Engineer: The target is PTS galactitol transporter subunit IIB from an Actinomycetes bacterium, possibly just one domain of it: MNTEKNRKKKILCSCGTGIASCSFISSEIEKLLAENGVDAEIIKCRMSDINDYCRKVDLIISTAQLPPSIDKTKISGIPFITGNNLEETKEEILKFFGK

The starting antibody Fv, numbered sequentially along each chain, is: VH: DVQLQESGPSLVKPSQTLSLTCSVTGDSITDGSWSWIRKFPGNRLEYMGYVTSRGKLYYNPSLKSRISITRDTSKNQYYLDLNSVTTEDTATYYCANAGYSYWGQGTLVTVSA VL: DIVLTQSPATLSVTPGNSVSLSCRASQSVTNILHWYQQKSHESPRLLIKYATSLQSGIPSRFRGRGRGTRFRLSINSVETEDFGMYFCQQEVTPPVTFGGGTKLEIK

In silico complex, binder last:
Amino acid sequence: MNTEKNRKKKILCSCGTGIASCSFISSEIEKLLAENGVDAEIIKCRMSDINDYCRKVDLIISTAQLPPSIDKTKISGIPFITGNNLEETKEEILKFFGK
Amino acid sequence: DVQLQESGPSLVKPSQTLSLTCSVTGDSITDGSWSWIRKFPGNRLEYMGYVTSRGKLYYNPSLKSRISITRDTSKNQYYLDLNSVTTEDTATYYCANAGYSYWGQGTLVTVSA
Amino acid sequence: DIVLTQSPATLSVTPGNSVSLSCRASQSVTNILHWYQQKSHESPRLLIKYATSLQSGIPSRFRGRGRGTRFRLSINSVETEDFGMYFCQQEVTPPVTFGGGTKLEIK
Repeated sequence: MNTEKNRKKKILCSCGTGIASCSFISSEIEKLLAENGVDAEIIKCRMSDINDYCRKVDLIISTAQLPPSIDKTKISGIPFITGNNLEETKEEILKFFGK
Repeated sequence: DVQLQESGPSLVKPSQTLSLTCSVTGDSITDGSWSWIRKFPGNRLEYMGYVTSRGKLYYNPSLKSRISITRDTSKNQYYLDLNSVTTEDTATYYCANAGYSYWGQGTLVTVSA
Repeated sequence: DIVLTQSPATLSVTPGNSVSLSCRASQSVTNILHWYQQKSHESPRLLIKYATSLQSGIPSRFRGRGRGTRFRLSINSVETEDFGMYFCQQEVTPPVTFGGGTKLEIK
């Protein structure tokens, strides 16, 4: 199975305490991806479920600290909330998808 | 259903290398992170280290020059080597996935002359 | 290293009564703290992840709470099957560390 190039990639969006923050961040990511022609599925989970979901995704965007044993590409979601370094964060996400 | 099982010697002499195998069924070791944990007499638990899905290693600093964790993805096994053991390494050794939902049964290793 | 101090070391209880077990961290572990049960001759059993998340198959009488440096595991109406050792574990900062355990025993 050709996983990296030939299938729809999945993003896990995880937030520590606020489901509203996850919904906002996932909406902003969807907008970014649509504007750049990227087709990816966004999955939301609470922090407590992260170990189960991280196996099923390609990229994690999280506002909370993660255990070091979670070995997936991680990008902080905090810039979407604060506005600080937001453009750099958007560029990092797009770079993950080859844009 | 994921299952883990430790195997290896139950008795090791001081200064030798303790070598253990964890056999994993029901999941691929390339799809997660896998750990070794030991329990000393007196109920003290010590996290020894892990290997991730991408092969990245973590070793507890207390063991750093003595511990090696490796894996064989074709056999779906990962391994613990602990060098230069002393009687203080006598413990029950467990393998577990990094989410800690699945543990092996544990194997007692006694280090004795 | 982050030290996890569990208290009491031993807790004697009559079945049917409720108990609360304490785990205190020497520095913040956020919510990256897990609770385990271990009965004699068994492997540890994960009860609670991330301070509050009850694992599948664990009875609802178990409840975790806390954040930062202070955590508790509560057992409402203790049953005879609940006796054994309880451990907390942090994995926010290496090395991963465990508490010294609380023995829950029949009064």

Analyst: All structures here are computed, and every binding outcome reflects how a modelled interface is rated, not a measurement.

Engineer: With H: for the heavy chain, L: for the light chain and no prefix for the target, what does H:D31->E + H:A98->Q do?

Analyst: Predicted binding is much stronger. In CDR-H3, alanine only grazes S69, whereas the longer, polar glutamine hydrogen-bonds to its backbone. In CDR-H1, H:E31 rests against R55, giving up the backbone hydrogen bond H:D31 makes there. Elsewhere, L:I32 reaches M47 and L:S53 hydrogen-bonds to S48, while H:R54 loses a backbone hydrogen bond to D71. Neither replacement can take the credit alone, and both enter the reference.

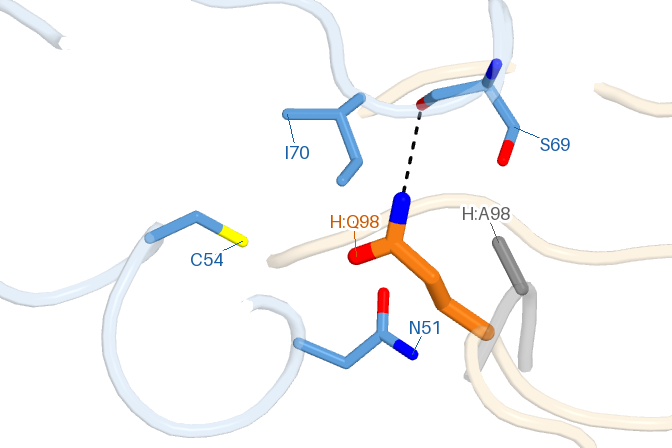
H:A98->Q near N51 and S69, with the old side chain gray, the new one orange and target residues blue. These views use one predicted model apiece and draw its polar contacts as dashes; some don't hold up in repeat predictions, and the text doesn't count them.

Engineer: What about L:Y50->F, in CDR-L2?

Analyst: This gives stronger predicted binding and becomes the reference. The ring still lies against M47, S48, I50 and P67, but the hydroxyl's hydrogen bond to N51 is gone. H:Q98 switches from the S69 backbone to N51. Plausibly, a plain ring suits this largely nonpolar patch while glutamine satisfies the asparagine.

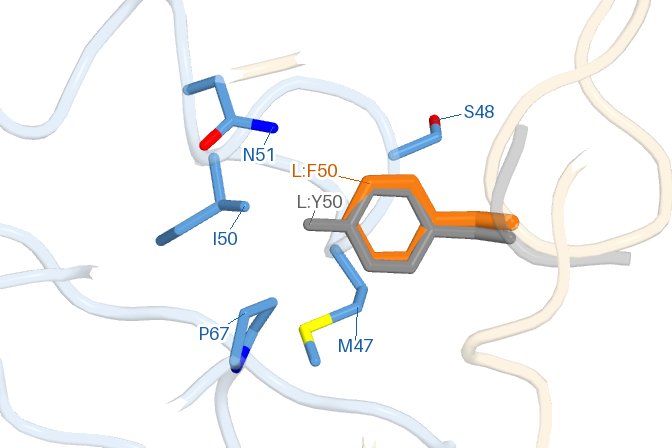
L:Y50->F among M47, S48, I50, N51 and P67.

Engineer: And L:N31->E, in CDR-L1?

Analyst: Predicted binding is essentially unchanged, so the reference stays. Asparagine brushes M47, and glutamate also skims G16 and T17. Its charge finds no partner, and such glancing contact seems to add little.

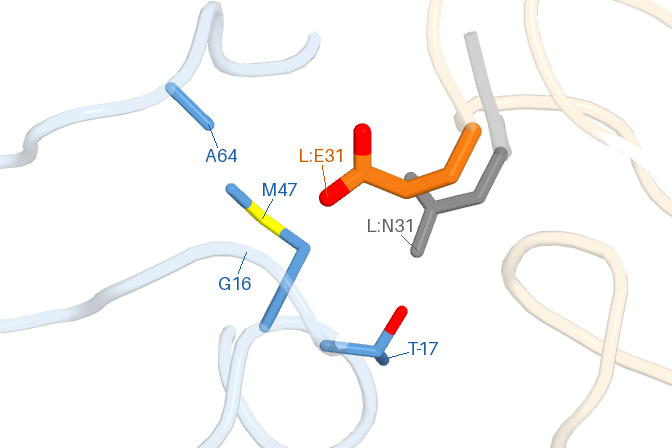
L:N31->E beside G16, T17 and M47.

Engineer: How does L:F50->L + L:E91->R fare?

Analyst: Predicted binding is far weaker, and the complex cannot be modelled reliably enough to read new contacts. In the reference, L:F50 covers the patch from M47 to P67, and L:E91 in CDR-L3 also meets P67. Leucine offers less flat surface, and arginine adds length and reverses the charge. Either could be responsible.

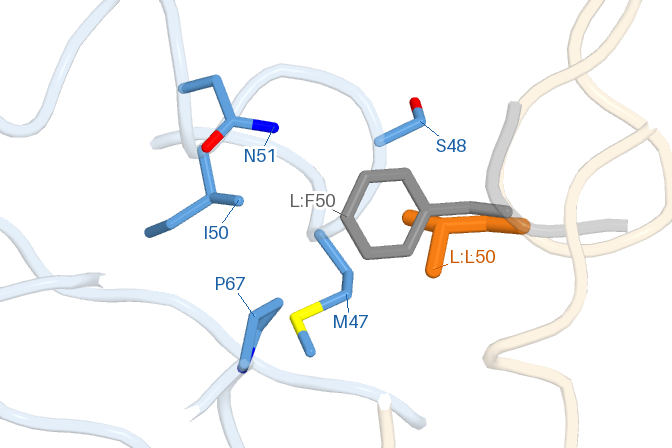
L:F50->L laid onto the earlier design's pose, with M47, S48, I50, N51 and P67.

Engineer: What happens with L:I32->F, in CDR-L1?

Analyst: It weakens predicted binding. Isoleucine nestles against M47, L66 and P67. Phenylalanine keeps these and adds Q65, but L:V92 stops leaning on Q65. New contacts elsewhere, including a salt bridge from L:K49 to D49, do not compensate. The ring may crowd its CDR-L3 neighbour.

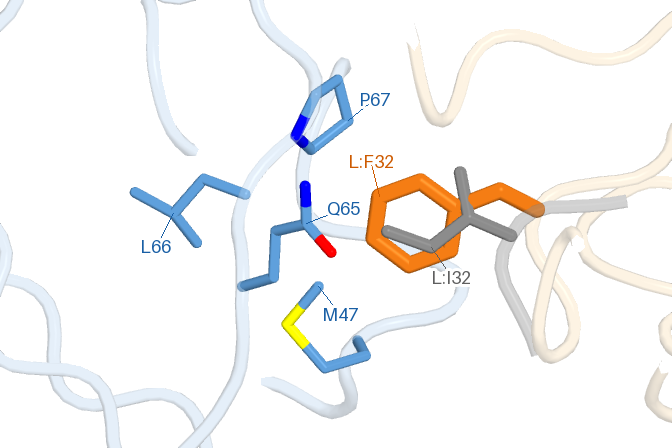
L:I32->F against M47, Q65, L66 and P67.

Engineer: And H:S33->H, in CDR-H1?

Analyst: The design is predicted to bind much more weakly. Serine hydrogen-bonds to the S69 backbone, while histidine merely presses against that residue. L:I32 also loses M47, and L:V92 its backbone hydrogen bond to Q65. The site probably needs a small donor, with a ring disturbing the wider fit.

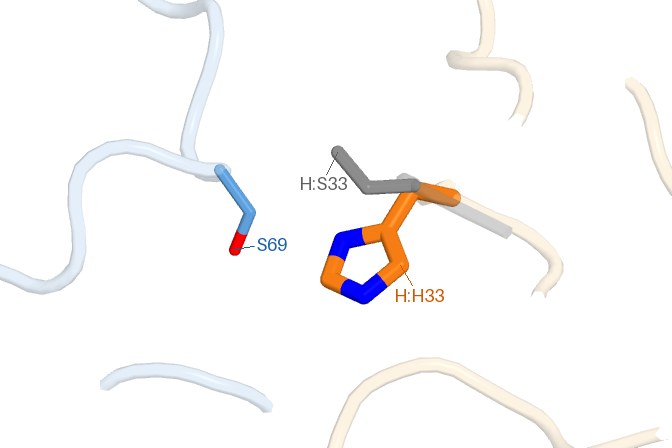
H:S33->H next to S69.

Engineer: What does L:I32->Y give?

Analyst: Weaker predicted binding than the reference. Tyrosine gains a hydrogen bond to the Q65 backbone but loses isoleucine's contact with L66. L:V92 again stops resting on Q65, and H:Q98 trades N51 for S69. Both aromatics fall short, which suggests a compact aliphatic side chain fits this spot better.

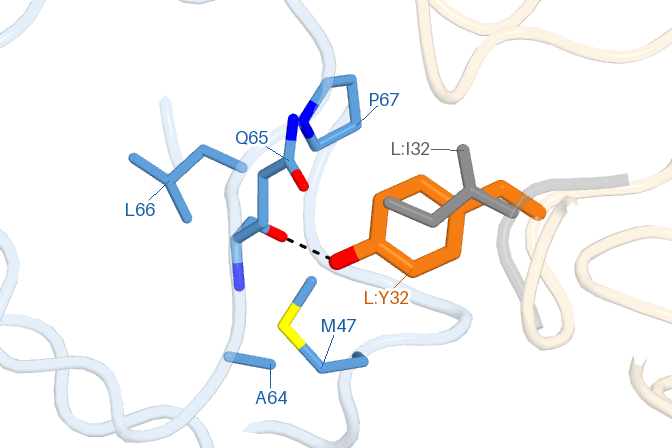
L:I32->Y with M47, Q65, L66 and P67.

Engineer: How about H:S53->L + L:V92->L?

Analyst: Predicted binding holds about level, and the reference stands. In CDR-H2, leucine makes fuller contact with D71 than serine does, though a hydrocarbon offers a carboxylate little. L:L92 still touches Q65 but lacks the backbone hydrogen bond valine makes. The effects may cancel, or both may be small.

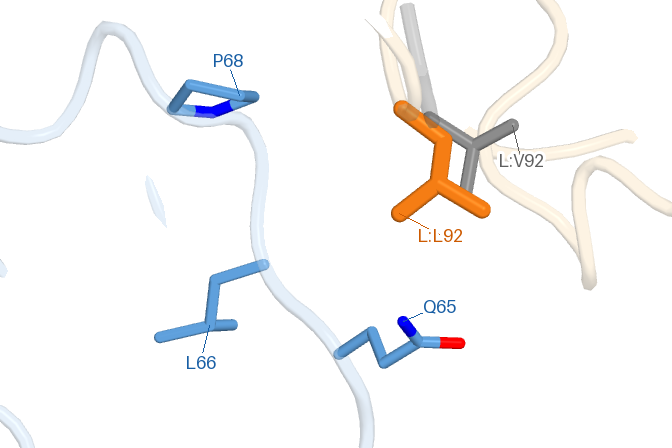
L:V92->L near Q65, L66 and P68.

Engineer: What comes of H:Y50->E + H:G99->A?

Analyst: Predicted binding becomes far weaker, with no trustworthy arrangement of the complex. In the reference, H:Y50 in CDR-H2 hydrogen-bonds to the P68 backbone and lies against S69, while H:G99 in CDR-H3 just skims N51. Glutamate lacks the ring and normally cannot donate that bond, and alanine may restrict the loop. Their effects cannot be separated.

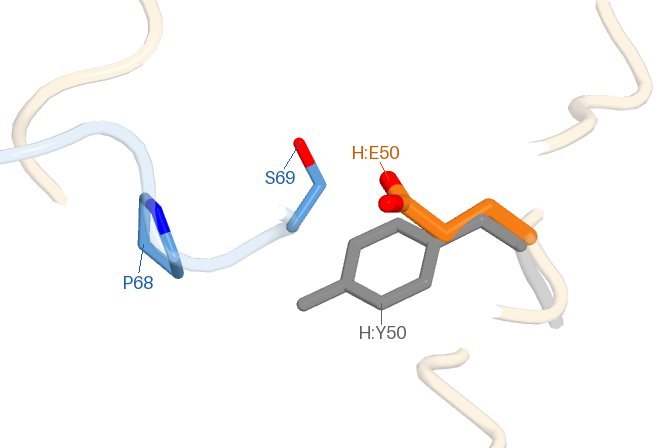
H:Y50->E laid onto the earlier design's pose, beside P68 and S69.

Engineer: And H:D27->Y, in CDR-H1?

Analyst: That alone makes predicted binding much weaker and leaves the binding geometry uncertain. Aspartate forms a salt bridge with R55 on the target's helix, which neutral tyrosine cannot reproduce. The charge pair is probably an anchor, although the added bulk could also matter.

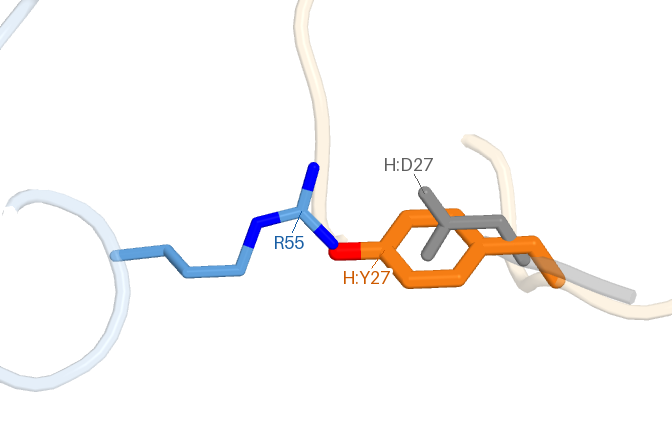
H:D27->Y laid onto the earlier design's pose, with R55.

Engineer: What does L:P94->K do, in CDR-L3?

Analyst: There is no real change in predicted binding, so it is not kept. Lysine contacts P68 as proline does, perhaps through its hydrocarbon stem, and H:K56 picks up D71. The position appears tolerant.

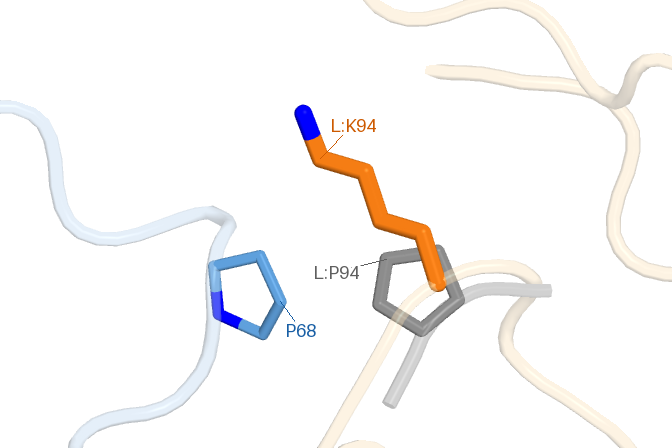
L:P94->K beside P68.

Engineer: How does H:R54->A + L:E91->N compare?

Analyst: Predicted binding comes out weaker. In CDR-H2, arginine lies against D71, whereas alanine makes only a backbone hydrogen bond to it. L:N91 keeps glutamate's contact with P67, but L:V92 loses its backbone hydrogen bond to Q65. Removing a positive charge near D71 is a plausible cost, though neither replacement is isolated.

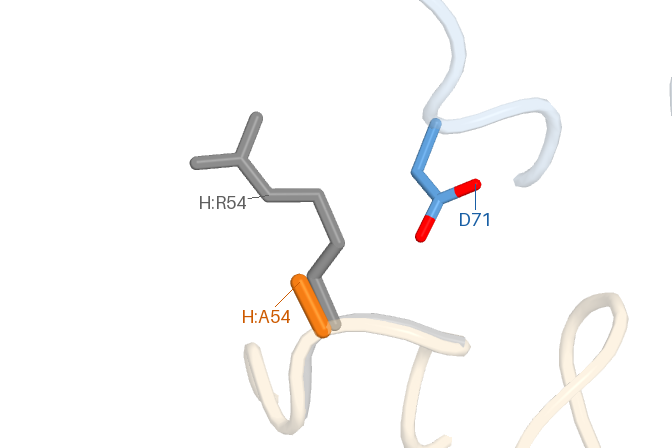
H:R54->A next to D71.

Engineer: What about H:G32->A + L:I32->F?

Analyst: Here predicted binding is much weaker. L:F32 again adds Q65 as L:V92 loses its side-chain contact there, and a salt bridge from L:K49 to D52 brings no rescue. Glycine and alanine at H:32 both only graze R55. The drop exceeds that of L:I32->F alone, so alanine seems to add a penalty, which its contacts do not explain.

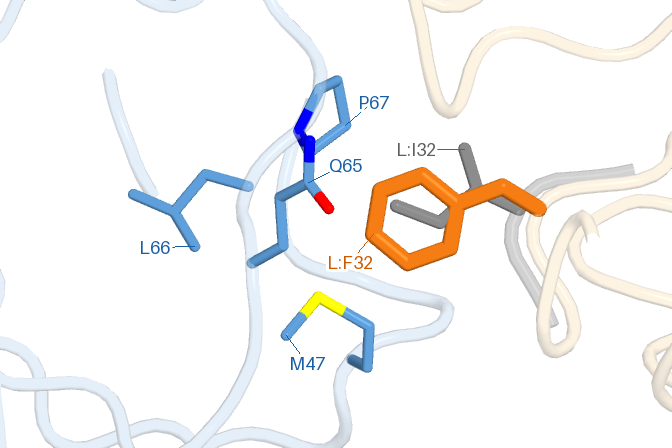
L:I32->F with M47, Q65, L66 and P67.

Engineer: And H:L57->I + L:I32->F?

Analyst: The pair is predicted to bind more weakly, much like L:I32->F alone. Neither residue at H:57 in CDR-H2 consistently meets the target. L:F32 touches Q65, L66 and P67, but it and L:F50 both miss M47, and L:V92 lets go of Q65. Even with L:K49 bridging to D49 and D52, the ring remains the likely liability.

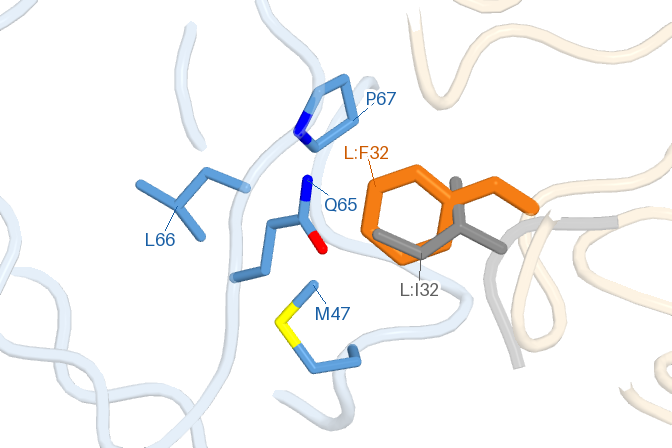
L:I32->F shown alongside M47, Q65, L66 and P67.

Engineer: What does L:P95->L do, in CDR-L3?

Analyst: Predicted binding is stronger, and this becomes the reference. Neither proline nor leucine keeps in touch with the target, so contacts do not explain the gain. Replacing proline might let the loop settle differently, but that is conjecture.

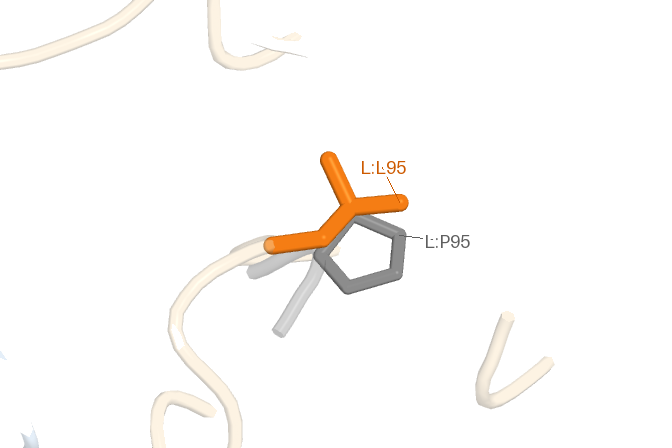
L:P95->L, with no target residue close enough to be drawn.

Engineer: Which design is best overall?

Analyst: The one carrying H:D31->E + H:A98->Q + L:Y50->F + L:P95->L. Its predicted binding is far stronger than the starting design's, and its interface is modelled with confidence. Its sequences are: VH: DVQLQESGPSLVKPSQTLSLTCSVTGDSITEGSWSWIRKFPGNRLEYMGYVTSRGKLYYNPSLKSRISITRDTSKNQYYLDLNSVTTEDTATYYCANQGYSYWGQGTLVTVSA VL: DIVLTQSPATLSVTPGNSVSLSCRASQSVTNILHWYQQKSHESPRLLIKFATSLQSGIPSRFRGRGRGTRFRLSINSVETEDFGMYFCQQEVTPLVTFGGGTKLEIK

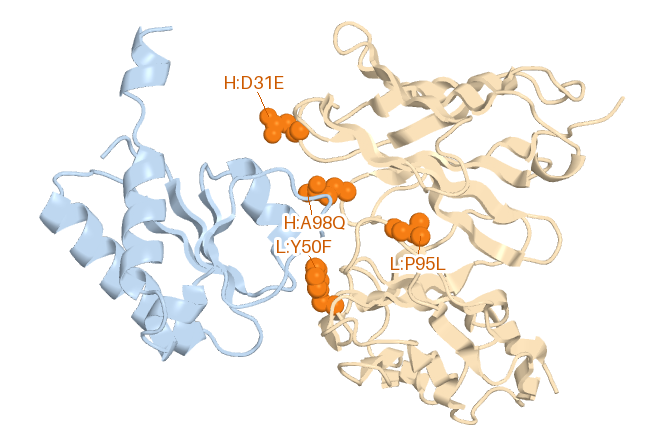
The whole final complex, with the target pale blue, the binder pale orange and side chains that differ from the start as orange spheres.

Engineer: What does this target want from a binder?

Analyst: The predictions favor a snug nonpolar fit around M47, I50, L66 and P67, with phenylalanine at L:50 and compact isoleucine at L:32. Beside these, L:V92 holds Q65, L:E91 meets P67 and L:S53 hydrogen-bonds to S48.

On the heavy chain, they favor an acid at H:27 for R55 and a small hydrogen-bond donor at H:33 for the S69 backbone. The best design also has H:Q98 bonding to N51, H:Y50 against S69, and H:T52 and H:R54 at D71, though these are not tested singly. Leucine is preferred to proline at L:95, while L:31 and L:94 tolerate the charged residues tried.

The predictions argue against aromatics at L:32, histidine at H:33 and giving up the R55 salt bridge. Combined replacements also urge caution with H:G32, H:Y50, H:R54, H:G99, L:F50 and L:E91. Extra contacts do not reliably strengthen predicted binding, especially when they disturb existing ones.